Antibody Fv design against the bacterial RNA-binding protein KhpA

The starting design is an antibody Fv that meets KhpA, a bacterial RNA-binding protein, with both of its chains. Every structure and binding effect described here is a model's prediction, and experiments could show something different.

The target sequence is: MKELVEYIAKHIVTKPEEIRIVENQIGDKEVLLELYVADEDLGRIIGKKGKIAKNIRNILRAISLRKGIEYNLKIMETN

The starting design is: VH: QVQLVESGGGLVQPGGSLRLSCAASGFTFSKKTMSWVRQAPGKGLEWVSAIILSNDITYYADSVKGRFTISRDNSKNTLYLQMNSLRAEDTAVYYCARGIFVSYNIGDYAVWGQGTLVTVSS VL: QSALTQPASVSGSPGQSITISCTGTSSDVRSLVDVSWYQQHPGKAPKLMIYGVSKRPSGVSNRFSGSKSGNTASLTISGLQAGDEADYYCSSDIFHLDKHVFGTGTKVEIK

Modelled complex:
């Protein structure tokens, strides 16, 4: 899952080298993805009306329903 | 010091309107998700609304949707809640709150104001 | 609306451990992947005690610990002290509705 989110984010942001993803196993079937981007890319990765972040979460929701594993996404500041 | 200070509470009649303000200091306000959380006297916490980055990314509890409008002025480091068509059940202390580290997600409220009381009564 | 259900009260003696439960009562909060806990003393704003199910913010005593099993999250207070007497709320993000929800609240009493 983190490779998919990384691939999408790298094609949206202006500083792809500053992308980091931490995958946390919260429970047996619960995973939290923490996406780090450069501060100037926060607005870009969230998008107008929040649409880009929402669409990434919708993709993860579709995969979650199919695999029976809950994926949640948090977008983190570098500092 | 990181600080949130609410103002604008008071007594208002049912059907009336009130605008709350929350002055923020000690952090980069424009990059933080902000929320309003309320607590009726003797009752639990109730999430009311959240705003992420800009005025076009807003979310509401069903109980206030269509009546309340959250907004922010990032140049003034100020969060607002416009409350219209007020009802007795809107009587509560209203807190503004900020998440701990996450600019998109709602919750994890590490910073709270001390609250402002809104009383809706005839 | 979706709700997180907590016991109305929990009591314990000084030095004991207590556990407060928080149970998702609808499909919207069933997974509990992102749970926070708040402490509130009378007349005060809430204080964040736990986030991310089990993480403690800086300045929160390690006597407070969080966990989950299925659709139930738990806050455990070990070494119970008089200052722990307060109301405690869990909360969770409702991921697909872009909403947030607080639990019903638990009063902790020291006897």
């Amino acid at each position: 899952m983190k490779e998919l989110v990384e691939y999408i984010a790298k094609h949206i942001v202006t500083k792809p080298e500053e992308i980091r993803i931490v995958e946390n196993q919260i429970g047996d079937k619960e995973v939290l993805l923490e996406l780090y981007v450069a501060d100037e890319d926060l607005g870009r990765i969230i998008g107008k009306k929040g649409k880009i972040a929402k669409n990434i979460r919708n993709i993860l929701r579709a995969i979650s329903l199919r695999k029976g594993i809950e994926y949640n996404l948090k977008i983190m500041e570098t500092n | 010091q990181v600080q949130l200070v609410e103002s604008g509470g008071g007594l208002v009649q049912p059907g009336g309107s009130l605008r709350l303000s929350c002055a923020a200091s000690g952090f980069t306000f424009s990059k933080k998700t902000m929320s309003w959380v309320r607590q009726a006297p003797g009752k639990g916490l109730e999430w009311v609304s959240a705003i992420i980055l800009s005025n076009d990314i807003t979310y509401y509890a069903d109980s206030v949707k269509g009546r309340f409008t959250i907004s922010r002025d990032n140049s003034k480091n100020t969060l607002y809640l416009q409350m219209n068509s007020l009802r007795a059940e809107d009587t509560a202390v209203y807190y503004c709150a900020r998440g701990i580290f996450v600019s998109y997600n709602i919750g994890d409220y590490a910073v709270w104001g001390q609250g402002t009381l809104v009383t809706v009564s005839s | 609306q979706s709700a997180l259900t907590q016991p109305a009260s929990v009591s314990g003696s000084p030095g004991q451990s207590i556990t407060i439960s928080c149970t998702g009562t609808s499909s919207d909060v069933r997974s509990l992947v992102d749970v926070s806990w708040y402490q509130q003393h009378p007349g005060k704003a809430p204080k964040l005690m736990i986030y991310g199910v089990s993480k403690r913010p800086s300045g929160v005593s390690n006597r407070f610990s969080g966990s989950k099993s299925g659709n139930t999250a738990s806050l455990t207070i070990s070494g119970l002290q008089a200052g722990d007497e307060a109301d405690y709320y869990c909360s969770s993000d409702i991921f697909h509705l872009d909403k947030h929800v607080f639990g019903t609240g638990t009063k902790v009493e020291i006897k």

Numbering runs sequentially along each chain, not by an antibody scheme. Heavy-chain CDR-H3 sits centrally, with F101 against target M76, Y104 against A53, R57 and I75, and D108 paired with K74. In CDR-H2, L53 and I57 cover target I46, K49 and G50, while in CDR-H1, K31 and K32 form salt bridges with D39 and E77. Light-chain V33 lies against target E30 and N72, F95 against R57 and N72, and H96 against R61. Light-chain D34, K55, K68 and D98 pair with target K74, E34, E30 and K54, respectively.

1. Changing heavy-chain I to K at position 106 and light-chain V to I at position 53 is predicted to strengthen binding. In CDR-H3, I106 has no lasting contact, and the lysine lands near target R57, a pairing of positive charges. In CDR-L2, V53 grazes target I26, whereas the isoleucine makes no consistent contact. Heavy-chain L53 also leaves target I46. These contacts do not explain the gain, and neither mutation can be credited alone. Both are carried forward in the parent, the best design so far.

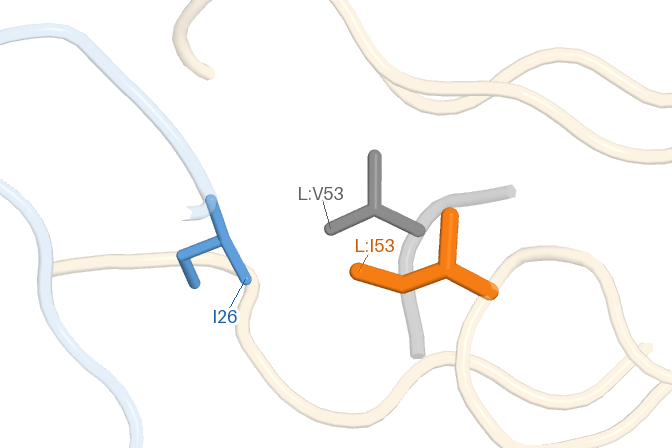
Light-chain V to I at position 53 is shown near target I26, with the old side chain gray, the new one orange and target residues blue. These views use one predicted model apiece and draw its polar contacts as dashes; some don't hold up in repeat predictions, and the text doesn't count them.

2. With heavy-chain K to R at position 32 and light-chain R to S at position 30, binding is predicted to weaken. Arginine keeps the charge of K32 but not its salt bridge to target E77. Light-chain R30 rests against target R61 despite their matching charges, and the serine only brushes E70. Light-chain F95 also comes off target R57. The lost contacts may outweigh any relief from repulsion, and the parent stays.

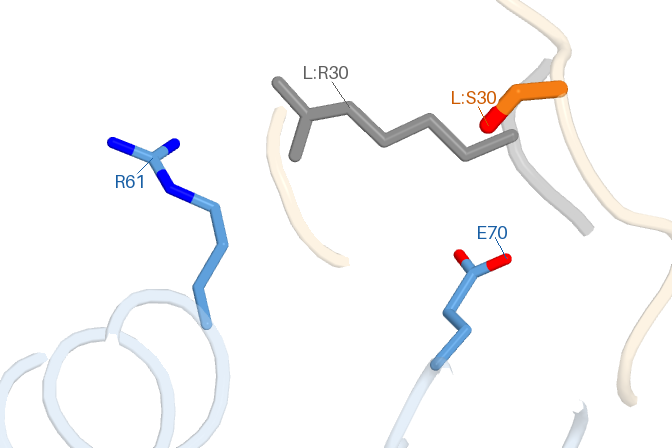
Light-chain R to S at position 30 is shown with target R61 and E70.

3. Light-chain V to A at position 33 is predicted to strengthen binding. This CDR-L1 valine touches target I26 and N72, and alanine keeps only N72, while light-chain S31 loses its contact with E30. A gain with less contact is not readily explained, though a smaller side chain may let the loop settle more comfortably against the target's strands. This variant becomes the parent.

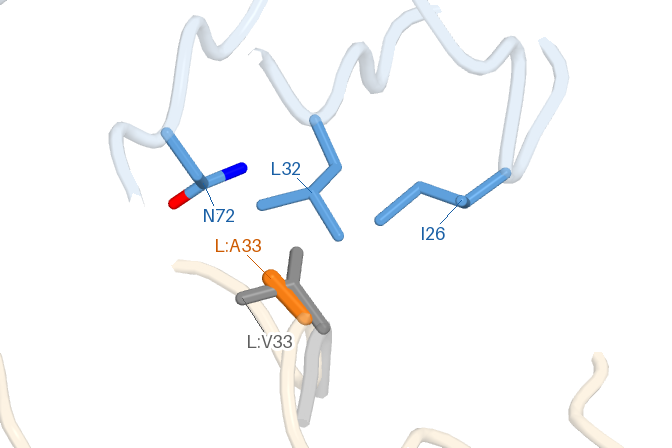
Light-chain V to A at position 33 is shown with target I26, L32 and N72.

4. Two heavy-chain mutations, I to V at position 57 and V to S at position 102, are together predicted to weaken binding. V57 keeps the isoleucine's contacts with target I46 and K49 and adds G50. V102 lies against target L42 and E77, but the polar serine only skims E77. Heavy-chain Y104 shifts from target A53 and R57 toward L42 and E77. The rearranged CDR-H3 is a plausible cause, although the mutations are not separated, and neither is kept.

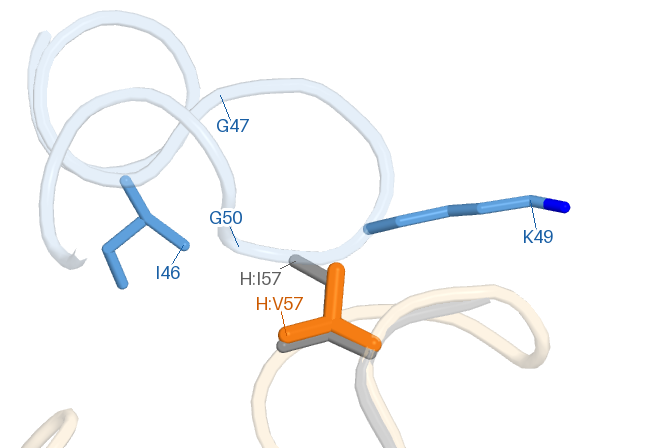
Heavy-chain I to V at position 57 is shown with target I46, G47, K49 and G50.

5. Heavy-chain V to L at position 102, combined with N to S at position 105, is predicted to weaken binding. Leucine retains the valine's contact with target L42 but loses E77, and the shorter serine hardly reaches K74, against which N105 rests. Light-chain R30 gains a salt bridge to target E70, but S31 loses its hydrogen bond to N72. CDR-H3 seems to fit less closely, so the parent is unchanged.

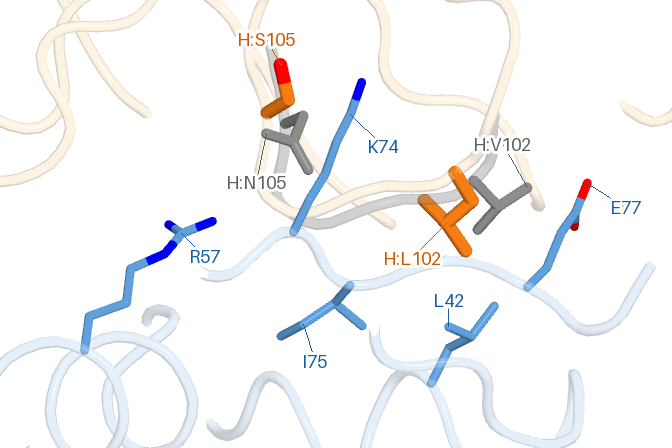
Heavy-chain V to L at position 102 and N to S at position 105 are shown with target L42, R57, K74, I75 and E77.

6. Replacing heavy-chain F with L at position 101 and light-chain F with L at position 95 is predicted to strengthen binding. L101 gives up the ring's contact with target M76, and L95, in CDR-L3, keeps R57 but releases N72. Heavy-chain T33 now hydrogen-bonds to target E77, heavy-chain D56 pairs backbone to backbone with K49, and K106 is no longer close to R57. Removing aromatic bulk may allow these polar groups to line up, though the credit cannot be divided. Both leucines enter the parent.

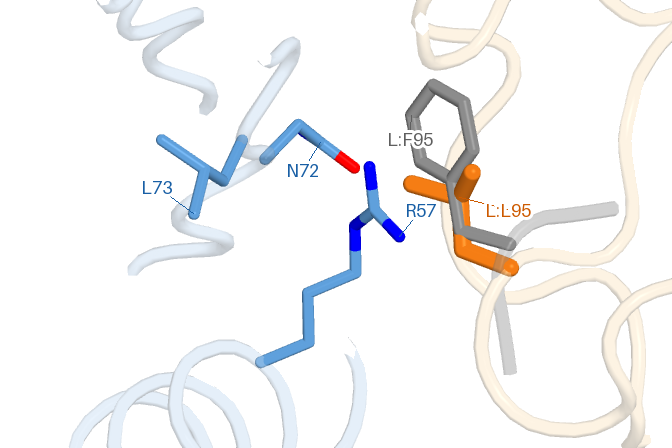
Light-chain F to L at position 95 is shown with target R57, N72 and L73.

7. Heavy-chain N to T at position 55 with light-chain L to Y at position 95 is predicted to weaken binding sharply. N55, in CDR-H2, has no regular partner, whereas threonine presses against target L42 and G43. Tyrosine touches target R57, as leucine does. Heavy-chain L53 loses target L42, and T33 loses its hydrogen bonds to E77, so the new contact appears to come at the expense of better ones. The parent stands.

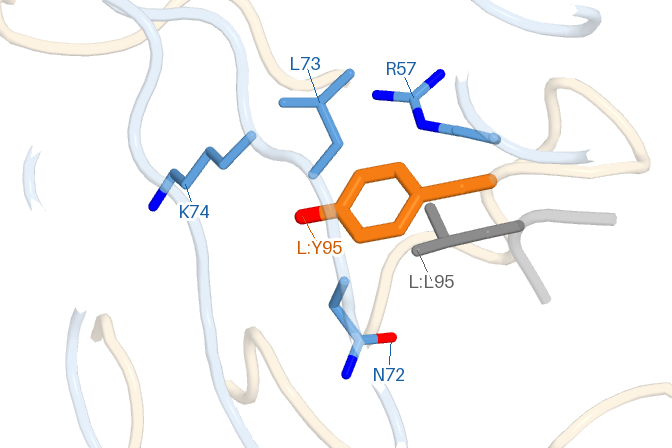
Light-chain L to Y at position 95 is shown with target R57, N72, L73 and K74.

8. On its own, heavy-chain V to L at position 102 is predicted to weaken binding. In the current parent, V102 makes a backbone hydrogen bond with target K74, which leucine reduces to a glancing contact. Its neighbors S103, Y104 and N105 lose backbone hydrogen bonds with target R57, E77 and K74, respectively. The compact, beta-branched valine probably helps hold CDR-H3 in shape, and it stays.

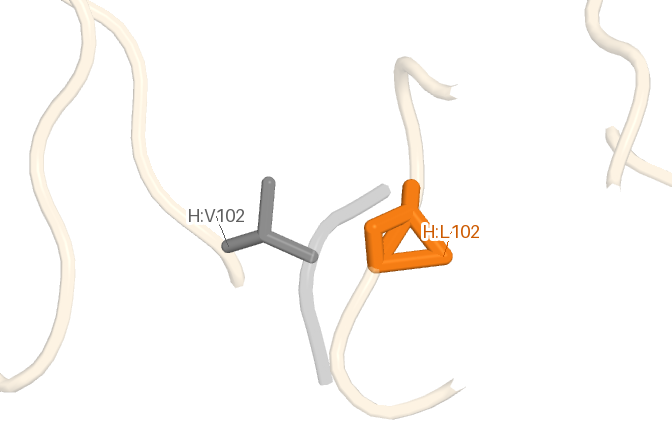
Heavy-chain V to L at position 102 is shown, with no target residue close enough to be drawn.

9. Heavy-chain G to D at position 99, together with light-chain L to Y at position 95, is predicted to weaken binding greatly. Neither residue at 99 holds a target contact, and the tyrosine meets target N72 in place of R57. CDR-H2 gains contacts with target K49, but heavy-chain T33 loses E77 and L53 loses L42. A charged side chain at the base of CDR-H3 could distort the loop, though its effect is not isolated. Both mutations are dropped.

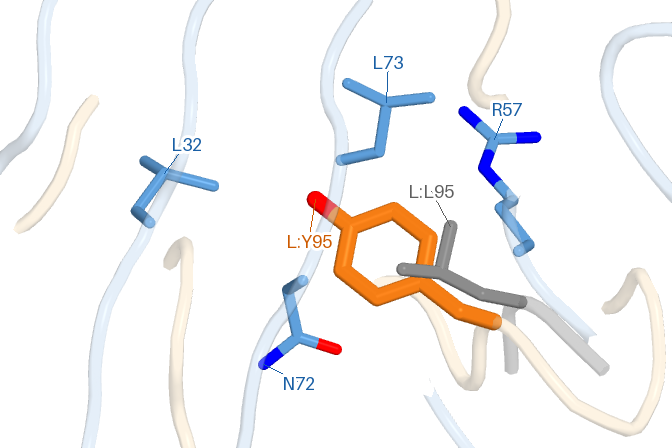
Light-chain L to Y at position 95 is shown with target L32, R57, N72 and L73.

10. Pairing heavy-chain I to V at position 57 with N to S at position 105 is predicted to weaken binding. V57 still touches target I46, and S105 preserves the backbone hydrogen bond to K74. Heavy-chain K32 even gains a hydrogen bond to the target's T78 backbone, and L53 reaches I46. The contacts do not account for the decline, and the parent keeps both longer side chains.

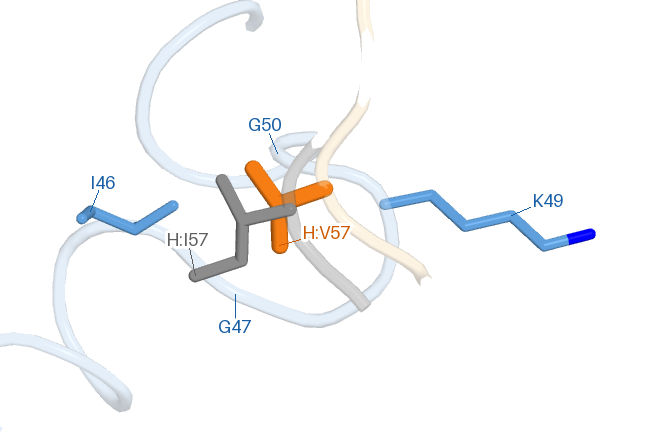
Heavy-chain I to V at position 57 is shown with target I46, G47, K49 and G50.

11. Heavy-chain Y to N at position 104 with G to Q at position 107 leaves predicted binding about the same. The tyrosine lies against target I46 and I75, hydrogen-bonds to R57 and pairs its backbone with E77, while asparagine only grazes I75, M76 and E77. Neither residue at 107 engages the target. Heavy-chain S103 and N105 lose backbone hydrogen bonds, but light-chain D93 gains a salt bridge to target K74 and K68 touches I26, which may compensate. The parent is retained.

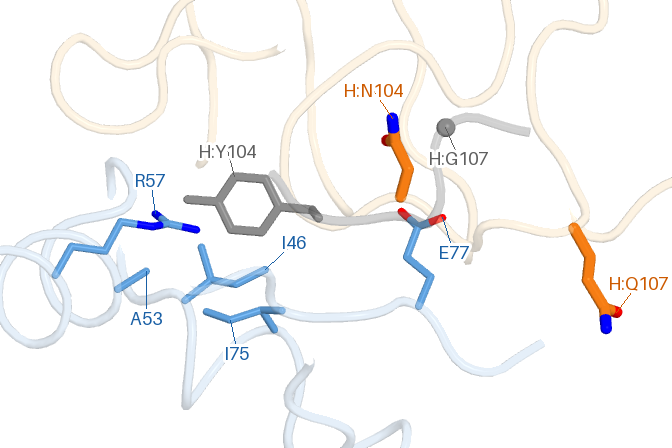
Heavy-chain Y to N at position 104 and G to Q at position 107 are shown with target I46, A53, R57, I75 and E77.

12. Heavy-chain N to T at position 55, alone, is predicted to weaken binding severely. Threonine again meets target L42 and G43, where asparagine makes no lasting contact, and heavy-chain L53 again loses L42. Heavy-chain D56 loses its backbone pairing with target K49, and S103 its hydrogen bond to R57. A branched side chain may upset the CDR-H2 turn or crowd the helix, and this mutation could account for much of the loss in variant 7. N55 stays.

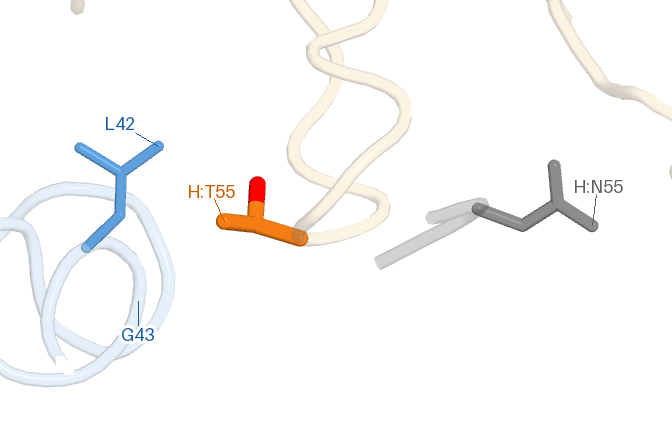
Heavy-chain N to T at position 55 is shown with target L42 and G43, with the old binder laid onto the new pose.

13. Heavy-chain V to D at position 102 plus light-chain S to K at position 31 is predicted to weaken binding by a wide margin. Aspartate loses the backbone hydrogen bond to target K74 and, despite its complementary charge, only brushes R57 and K74. Lysine forms a salt bridge with target E30 and keeps touching E70, but forfeits the serine's hydrogen bonds to E30 and N72. Heavy-chain Y104, N105 and Y109 also lose hydrogen bonds. Charge matching seems a poor substitute for fit here, and neither mutation is kept.

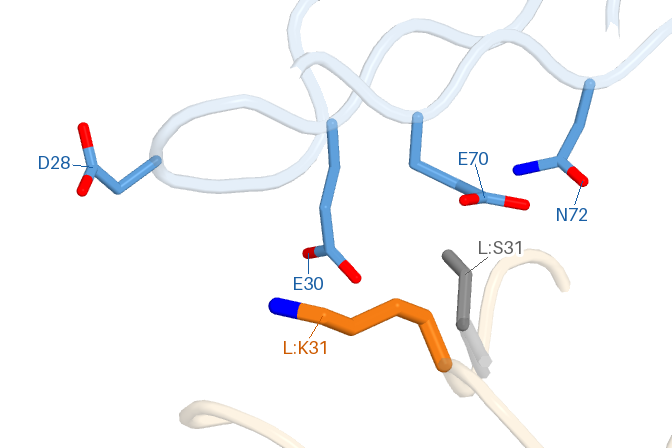
Light-chain S to K at position 31 is shown with target D28, E30, E70 and N72.

14. By itself, light-chain L to Y at position 95 is predicted to weaken binding. Tyrosine keeps target R57 and adds N72, yet heavy-chain S103 loses its hydrogen bond to R57 and T33 loses those to E77. T33 loses them in every variant with this tyrosine, suggesting that the ring shifts how the whole Fv sits. The drop is smaller than in variants 7 and 9, so their heavy-chain mutations probably add a cost. The parent keeps leucine.

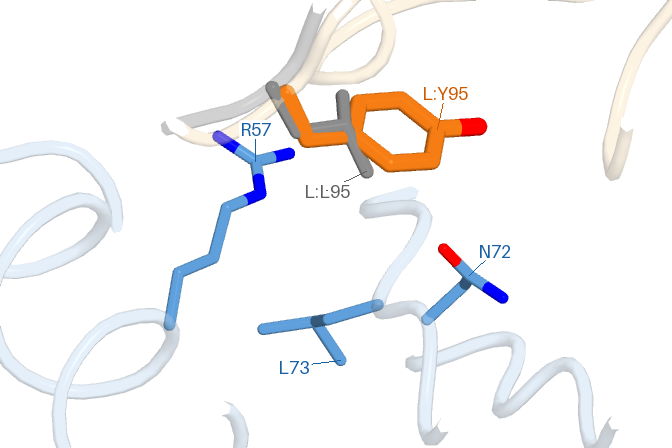
Light-chain L to Y at position 95 is shown with target R57, N72 and L73.

15. Light-chain L to F at position 32 is predicted to weaken binding markedly. The leucine only just reaches target E30, and phenylalanine has no persistent contact. The losses appear in CDR-H3, where heavy-chain S103, Y104 and N105 give up hydrogen bonds with target I75, R57 and K74, respectively. The effect is presumably indirect, perhaps through a reshaped CDR-L1, and the mutation is discarded.

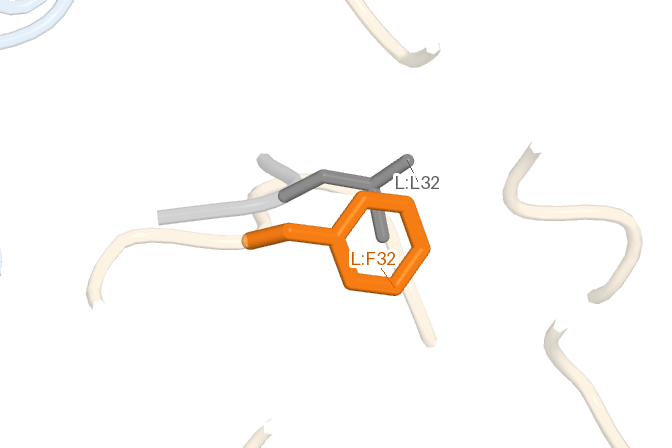
Light-chain L to F at position 32 is shown, with no target residue near enough to be drawn.

The best design overall is variant 6, which carries heavy-chain L101 and K106 and light-chain A33, I53 and L95. It is predicted to bind far more strongly than the start, and its interface is modelled with confidence.

Its sequence is: VH: QVQLVESGGGLVQPGGSLRLSCAASGFTFSKKTMSWVRQAPGKGLEWVSAIILSNDITYYADSVKGRFTISRDNSKNTLYLQMNSLRAEDTAVYYCARGILVSYNKGDYAVWGQGTLVTVSS VL: QSALTQPASVSGSPGQSITISCTGTSSDVRSLADVSWYQQHPGKAPKLMIYGISKRPSGVSNRFSGSKSGNTASLTISGLQAGDEADYYCSSDILHLDKHVFGTGTKVEIK

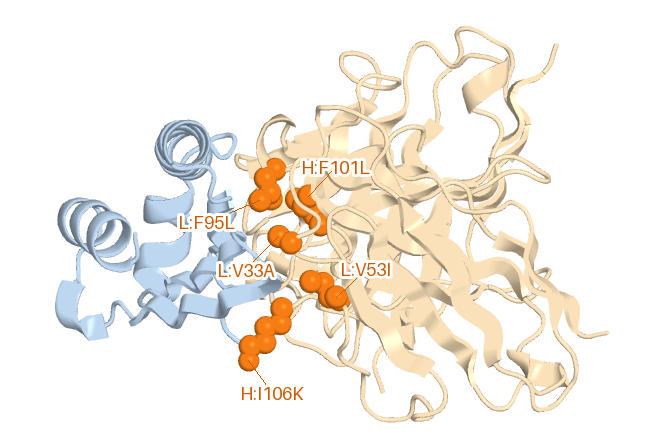
The whole final complex is shown with the target pale blue, the binder pale orange and the side chains that differ from the start as orange spheres.

The predictions favor a binder that hydrogen-bonds along target K74, I75 and E77 and to nearby R57. Heavy-chain residues 102 to 105 do this largely through backbone, with T33 and Y109 also securing E77. Valine fares best of the residues tried at 102, while Y104, for all its contacts, can be replaced at little predicted cost when Q107 accompanies it. Nonpolar heavy-chain L53 and I57 cover target L42 and I46, with N55 preferred to threonine between them.

On the light chain, the predictions favor small residues facing target N72, as with S31 and A33, and leucine over the aromatics tried at 32 and 95. Around this core, heavy-chain K31 pairs with target D39, and light-chain R30, D34, K68 and D98 pair with E70, K74, E30 and K54. The predictions argue against the variants that put aspartate at heavy-chain 99 or 102, and against gaining a local contact at the price of the central hydrogen bonds.